An arginine, with a long, flat-tipped side chain and a positive charge, stood on a strand of the target, just ahead of a loop carrying a second arginine. The target was TsaE, a tRNA threonylcarbamoyladenosine biosynthesis protein from an Armatimonadota bacterium, and the binder was a nanobody. Every structure and binding outcome here came from prediction, and none from measurement.

Target sequence: MSFSLSTHSAEETRRLGEALAQVLQPGDVIWLRGDLGAGKTTLAQGIASGLGVREPVLSPTFTLIREHRGRLPFFHADAYRLEGAEQAADLGLQEYFARGGVFAIEWGEHIADALPEERLEILLEGGADEHRRITIRAYGERYEQRVQQLEEAIATAGFRDNG

Starting nanobody: EVQLVESGGGLVQAGGSLRLSCVASGIDVEEEQMAWYRQPPGNERDWVATIWDEDTWYADSVKGRFTVSRDNAKNTLYLQMNSLEPEDTATYYCWDYDNAIWGQGTLVTVSS

In silico complex, binder last:
């Protein structure tokens, strides 16, 4: 199950993250996909802001996983430097999944076999301008049952018509 | 062993007030990010309020009516609920984020 929308600036991409955050639940896993510079960290910043995180949210590339606290714990991971599921297990990813926060991961393709089969995937695509095509895909019954709630939150925030 | 025990629920008329308690053991509430959730009959659990350090967060539906607080000496988390509405009817749960543990819940019924 999937749907797509467009954003026209980094600010709009951040606002999308804020809208998504309104319907996130403990234990949600989000794989942020896209090329370097596509807006993955900007979207993660929006999600964090929507959860009420007050500290700056920076790319965790060298730290690998950062924990932020808002109305839900927000775990922000970057798997760019990881080489497969064994290194993901050494970081204790399963422990983070069990803690009941929201887990957002950039560059998850490097550890795809270690990610839960049930998840949200958000693909950001765009060229040299600030326009981004954003595709949200729900995987597994947990997320497919909630896809209407996700679409409603995004439409209420005004994104569906910007398209 | 971490345990959370909620109490203080009951039947109350619309417009009334209740204070819920969540007594913790195995953790110090002063150091934890903790929350109240509620599960209306036949529905999923909804977030109500979170407290961490000096900060609090509230769902829009309860803002201005509910207050989360704690008493560190008693190791207890509180939810003060004022101006109760029938829509507040639910089982209320205490939640500790670091240990990912729920309490047993306490039922609040608001009658019209």

Numbering ran sequentially along each chain, not by an antibody scheme. That strand residue was the target's Arg69, followed by Gly70, Arg71, Leu72 and Pro73. The nanobody met this stretch with Gln33 in CDR1, Thr50, Trp52 and Trp57 in CDR2, Tyr97 and Asp98 in CDR3, and Trp47 in the framework. Each mutant was built on the running best, initially this starting design, and all mutations were in the binder.

With Trp52Phe + Trp57His + Trp95Gly in place, the target was predicted to be engaged worse than by the running best. Trp52 had rested against the target's Arg69, Trp57 against its Gly70 and Arg71, and CDR3's Trp95 had grazed its Gly100. The mutant could not be placed reliably. Shrinking three rings probably cost contact surface, though no single mutation could be blamed.

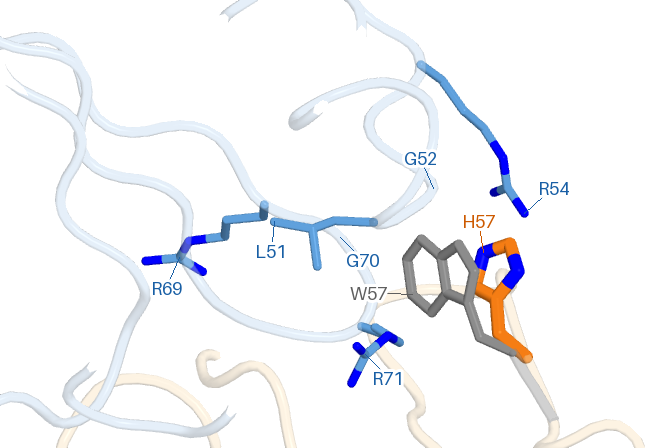
Trp57His laid onto the earlier pose, with the old side chain gray, the new one orange and target residues, including Gly52, Gly70 and Arg71, blue. These views use one predicted model apiece and draw its polar contacts as dashes; only those that persist from model to model count as bonds in the text.

The Gln33Trp + Trp95Tyr mutant performed better in prediction and became the running best. Trp33 kept the glutamine's hydrogen bond to the backbone of target Gly70 and spread from Arg69 onto Leu72 and Pro73. Tyr95 made no lasting contact. The broader ring at 33 was a plausible cause, but was not tested alone.

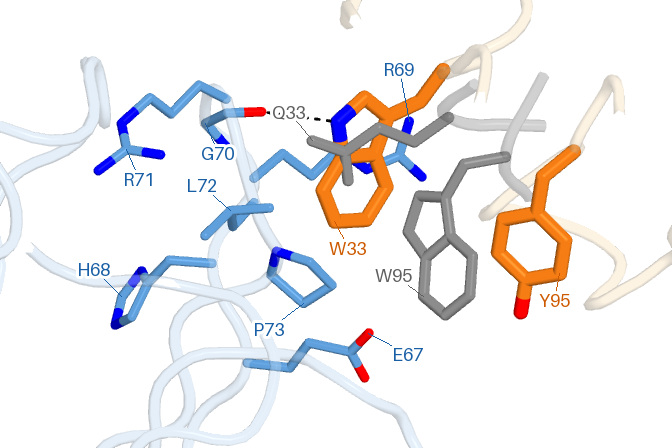
Gln33Trp + Trp95Tyr, with target Arg69, Gly70, Leu72 and Pro73.

Against the running best, Asp55Trp + Trp57Asp lost heavily on predicted affinity. In CDR2, Asp55 had formed a salt bridge with the target's Arg54, while Trp57 had covered its Gly52, Gly70 and Arg71. Exchanging charge and ring left no dependable pose. Glycines leave backbone exposed, which a flat ring probably covered better than a carboxylate could.

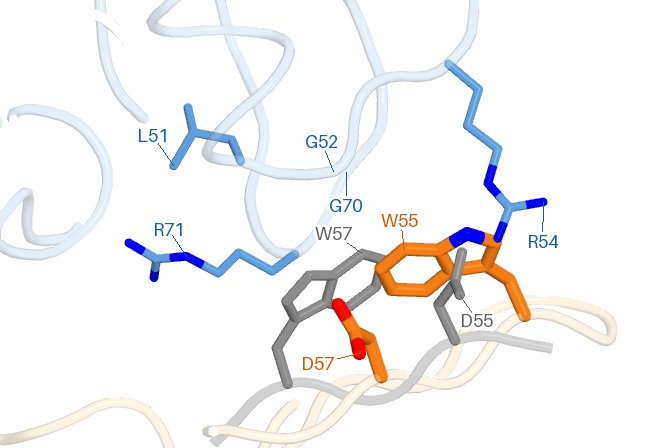
Asp55Trp + Trp57Asp, with target Gly52, Arg54, Gly70 and Arg71.

With Trp33Val + Trp52Glu, modelled engagement was far worse. Both rings lying against target Arg69 were removed at once, and the binding position became uncertain. An acid offered near the arginine evidently did not make up for the pair.

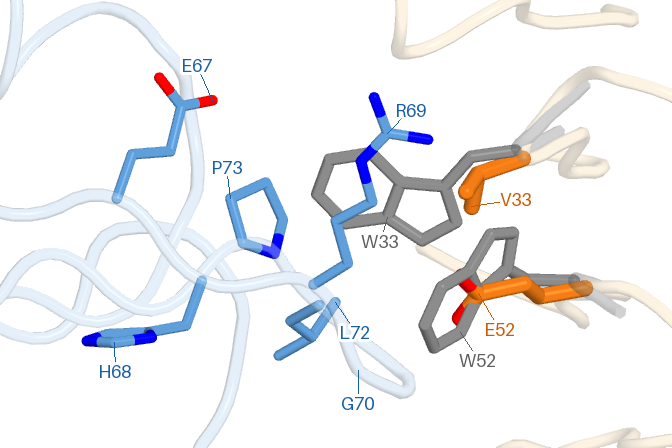
Trp33Val + Trp52Glu laid onto the earlier pose, with target Arg69, Leu72 and Pro73.

Trp52Tyr alone outperformed the running best in prediction and was carried forward. Tyrosine lay against target Arg69 as tryptophan had, while binder Asp53 gained a salt bridge to that arginine and Trp33 added contact with target Gly70. The smaller ring may have let its neighbours settle closer.

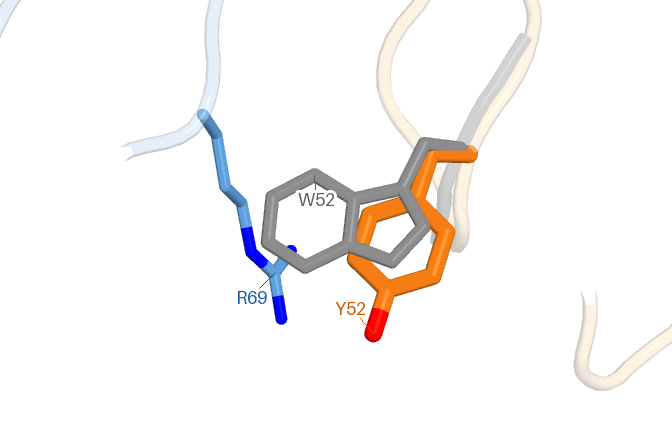
Trp52Tyr beside target Arg69, with the old binder laid onto the new pose.

Tyr52Ser lost to the running best on computed affinity. Serine hydrogen-bonded to target Arg69 but gave up the ring's packing, and a new backbone bond from binder Arg45 to target Gln25 did not compensate. An aromatic face, able to lie along an arginine, seemed worth more than a small hydroxyl.

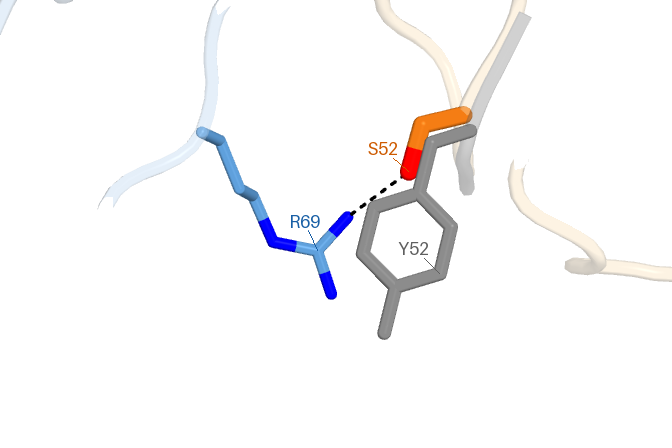
Tyr52Ser, with target Arg69.

With Tyr95Glu in place, the target was predicted to be engaged far worse. Tyr95 had by then come to rest on the target's Pro26, and the glutamate mutant had no trustworthy pose. A charge was probably costly against the nonpolar proline ring.

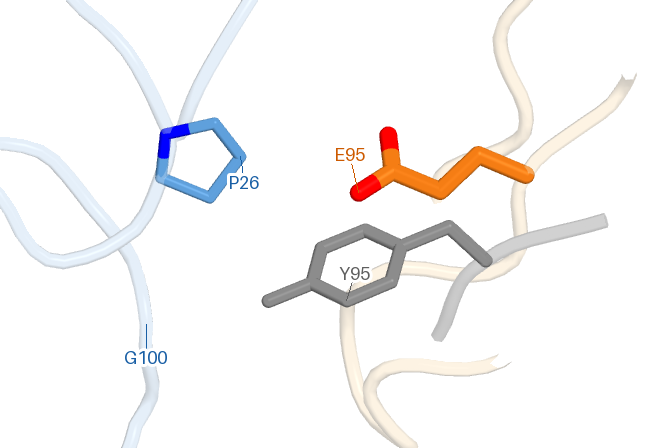
Tyr95Glu, with target Pro26 and Gly100.

The Tyr95Phe mutant performed better in the model and became the running best. Without the hydroxyl, the ring kept target Pro26 and also reached target Gly100, while binder Trp102 joined in against the proline. This suggested a patch suited to plain hydrocarbon.

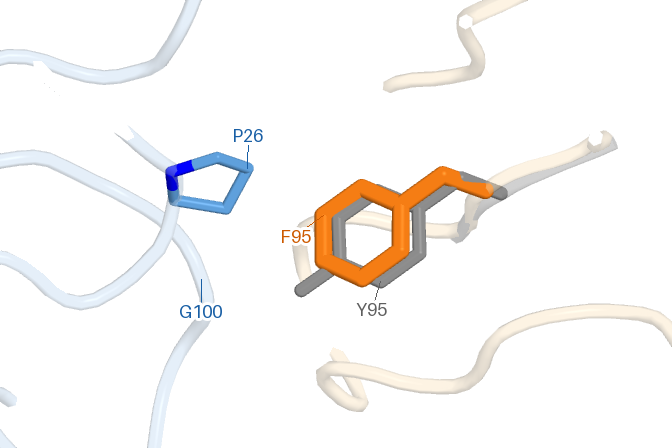
Tyr95Phe, with target Pro26 and Gly100.

Trp33Thr + Thr50Trp lost by a wide margin on predicted affinity. Trp33 had spanned target Arg69 to Pro73, and Thr50 had both touched Arg71 and hydrogen-bonded to its backbone. No reliable pose remained. Tryptophan may have crowded the threonine's place, but the two effects were not separated.

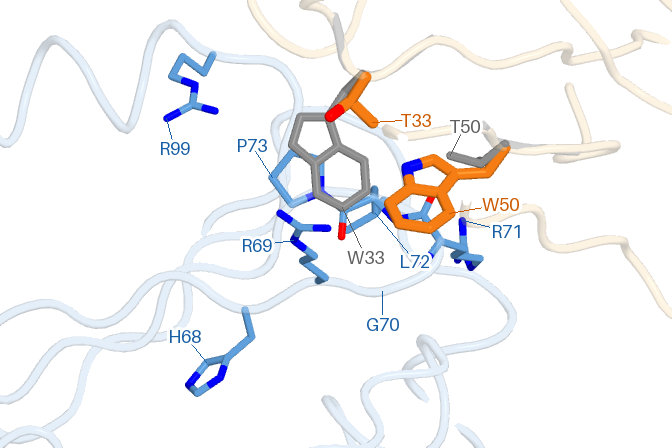
Trp33Thr + Thr50Trp laid onto the earlier pose, with target Arg69, Arg71 and Pro73.

With Tyr97Gln, computed engagement was far worse than for the running best. Tyr97 had nestled among the target's Pro26, Leu72, Pro73 and Gly100, hydrogen-bonding to the backbones of Arg71 and Gly100. This one mutation left the complex unresolved, presumably because a flexible polar chain could not fill that largely nonpolar space.

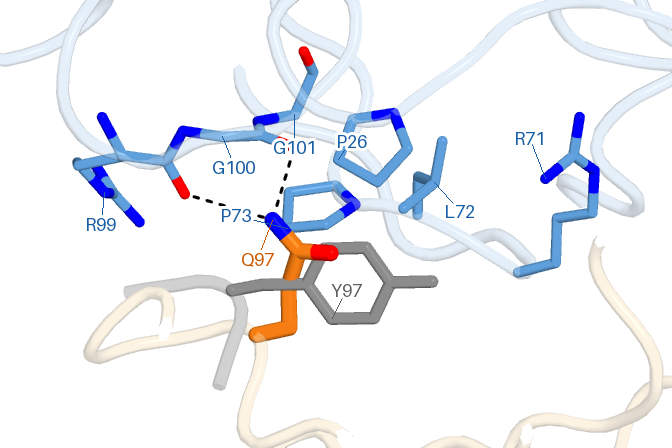
Tyr97Gln, with target Pro26, Leu72, Pro73 and Gly100.

The Asp28Ile + Glu54Asp + Tyr97Phe mutant performed better in prediction, and all three mutations were kept. Phe97 gave up target Pro26 and the hydrogen bond to Arg71, but retained Leu72, Pro73 and the backbone bond with Gly100. Binder positions 28 (CDR1) and 54 (CDR2) made no steady contact before or after. The contacts did not explain the gain, but the hydroxyl appeared dispensable.

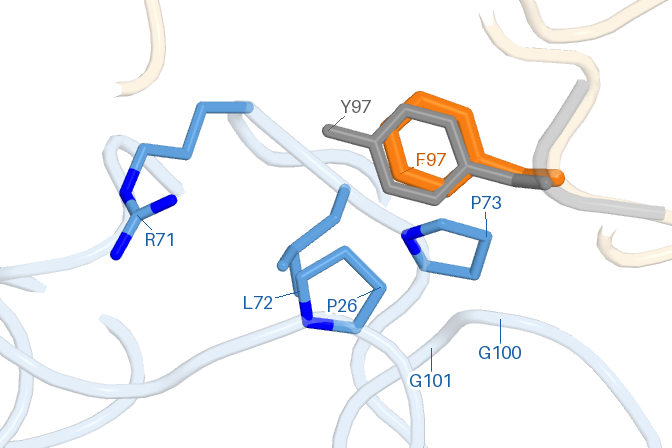
Tyr97Phe, with target Arg71, Leu72, Pro73 and Gly100.

Tyr52Glu + Trp57Ser + Ala100His lost badly on modelled affinity. Tyr52 and Trp57 had both lain against target Arg69, and CDR3's Ala100 had only brushed target Ala98, Arg99 and Gly100. The mutant could not be positioned with confidence. Losing two rings was a likely cause, though the bulkier histidine may have contributed.

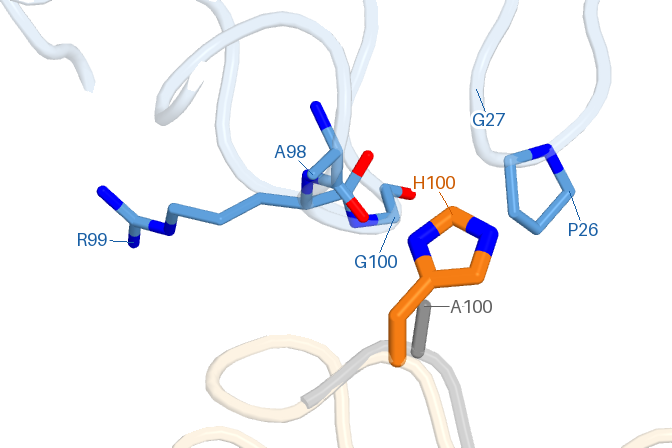
Ala100His laid onto the earlier pose, with target Ala98, Arg99 and Gly100.

With Trp33Asp + Asp55Gly in place, the target was predicted to be engaged better, making this the running best. Asp33 only skimmed target Arg69, and Gly55 gave up salt bridges to target Arg54 and Arg69. However, binder Tyr52 gained hydrogen bonds to the target backbone at Gly70 and Leu72, and Trp47 gained one at Arg71. Removing the bulky Trp33 may have opened that backbone to them, although the glycine could also have helped by relaxing CDR2.

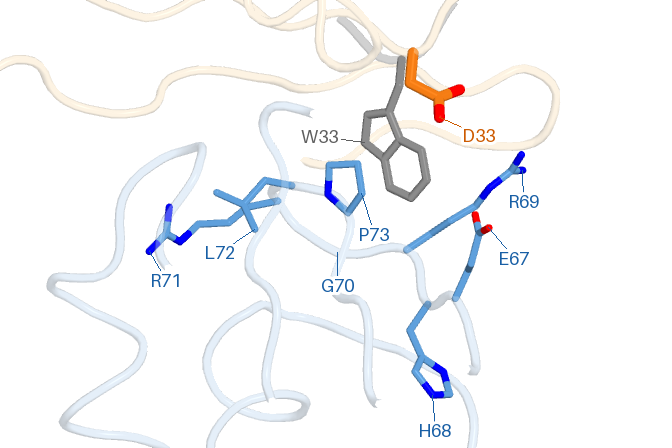
Trp33Asp, with target Arg69, Gly70, Arg71 and Leu72.

The Asp54Glu + Phe95Trp mutant performed far worse in prediction. Binder Asp54 had by then paired with target Arg69. Glutamate kept that salt bridge, but neighbouring Asp53 lost its own. Trp95 touched target Pro26 and Gly100 just as phenylalanine had. Either larger side chain might have disturbed the fit, and the contacts hardly accounted for so large a drop.

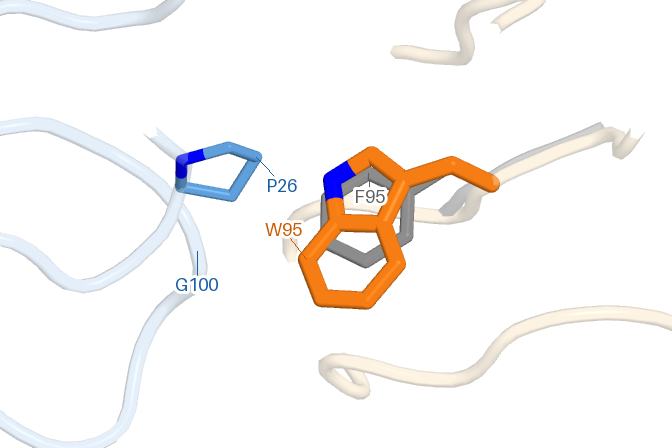
Phe95Trp, with target Pro26 and Gly100.

Tyr52Leu + Phe97Leu + Asp98Thr lost heavily to the running best on predicted affinity. The mutations removed the hydroxyl that bonded to the target backbone, the ring against target Leu72 and Pro73, and the salt bridge to target Arg99. No credible pose emerged, and the blame could not be divided.

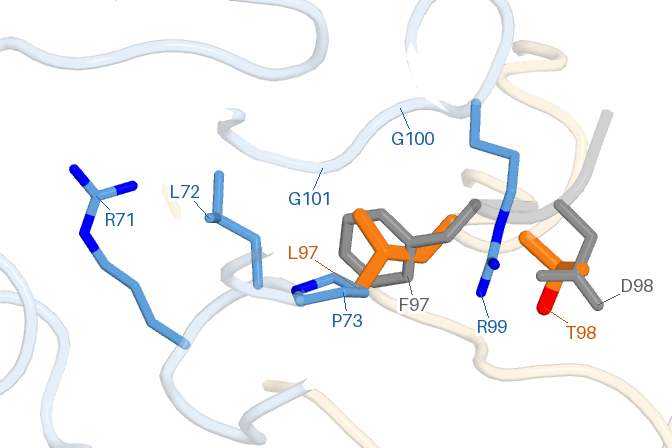
Phe97Leu + Asp98Thr laid onto the earlier pose, with target Leu72, Pro73 and Arg99.

With Tyr52Lys + Thr56Arg, expected engagement was far worse. Tyr52's contacts with target Arg69, Gly70 and Leu72 vanished, as did the backbone hydrogen bond from CDR2's Thr56 to target Arg54. The nanobody adopted a different pose in which neither new residue held the target. The added positive charges were plausibly repelled by the arginines.

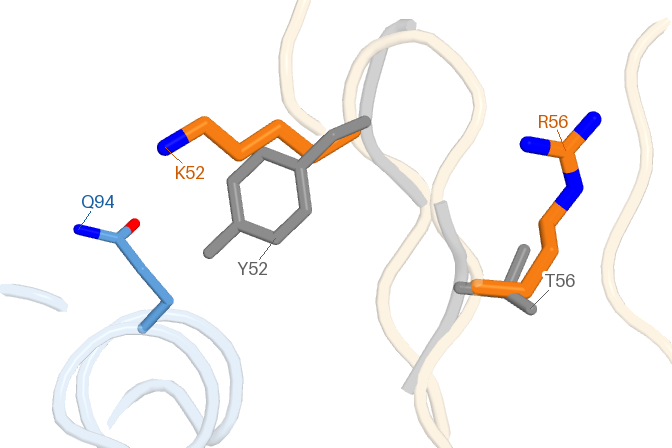
Tyr52Lys + Thr56Arg with target Gln94, the old binder laid onto the new pose.

The Phe95Leu mutant performed about on par with the running best in prediction and was not adopted. Leucine kept target Pro26 but not Gly100, suggesting that nonpolar contact with the proline mattered more than aromaticity.

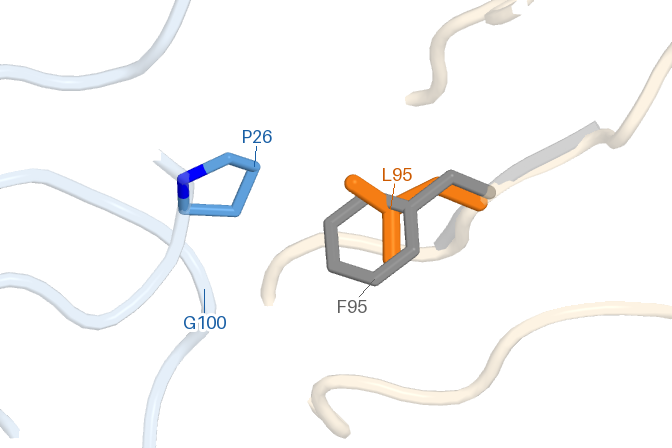
Phe95Leu, with target Pro26 and Gly100.

Glu32Asp + Asp33Tyr lost on computed affinity. Position 32 in CDR1 stayed clear of the target. Tyr33 touched target Leu72 and Pro73 and bonded to the backbone of Gly70 and Leu72, but binder Tyr52 lost those same bonds and Trp47 lost its bond to Arg71. The two tyrosines seemed to compete for one stretch of backbone.

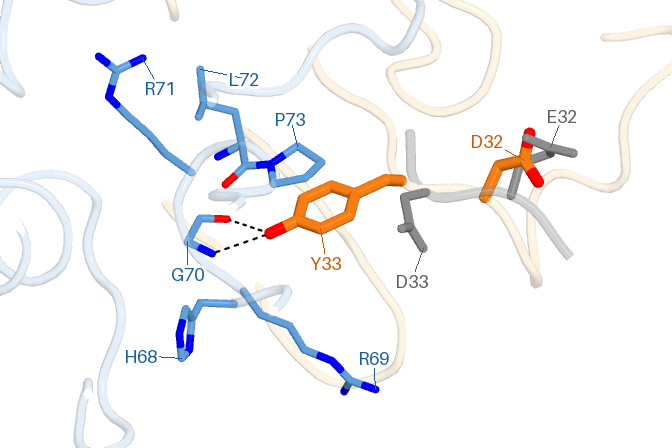
Glu32Asp + Asp33Tyr, with target Gly70, Arg71, Leu72 and Pro73.

The best design overall carried Asp28Ile + Gln33Asp + Trp52Tyr + Glu54Asp + Asp55Gly + Trp95Phe + Tyr97Phe. It was predicted to bind far better than the start, with a confidently modelled interface.

Final nanobody: EVQLVESGGGLVQAGGSLRLSCVASGIIVEEEDMAWYRQPPGNERDWVATIYDDGTWYADSVKGRFTVSRDNAKNTLYLQMNSLEPEDTATYYCFDFDNAIWGQGTLVTVSS

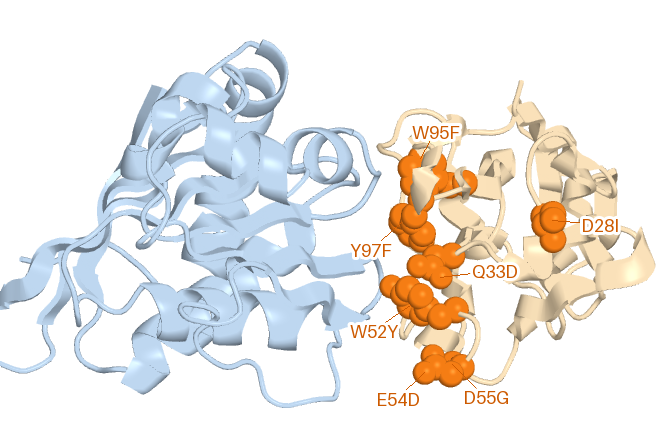
The whole final complex, with the target pale blue, the binder pale orange and side chains that differ from the start as orange spheres.

The predictions favored surrounding the target's Arg69 with rings and short acids: binder Tyr52 and Trp57 lay against it, while Asp53 and Asp54 supplied salt bridges. The target backbone from Gly70 to Leu72 took hydrogen bonds from binder Trp47, Thr50 and Tyr52, and once that arrangement formed, a small residue at 33 appeared to preserve it. On the nonpolar side, the favored residues were phenylalanine at 97 against target Leu72 and Pro73, and phenylalanine or leucine at 95 beside Tyr37 against target Pro26. Binder Asp98 paired with target Arg99.

The predictions argued against glutamate at 95, glutamine at 97 and serine at 52. Less directly, through combined mutations, they also argued against losing the ring at 57, adding bulk at 50, and placing positive charges in CDR2 opposite the target's arginines.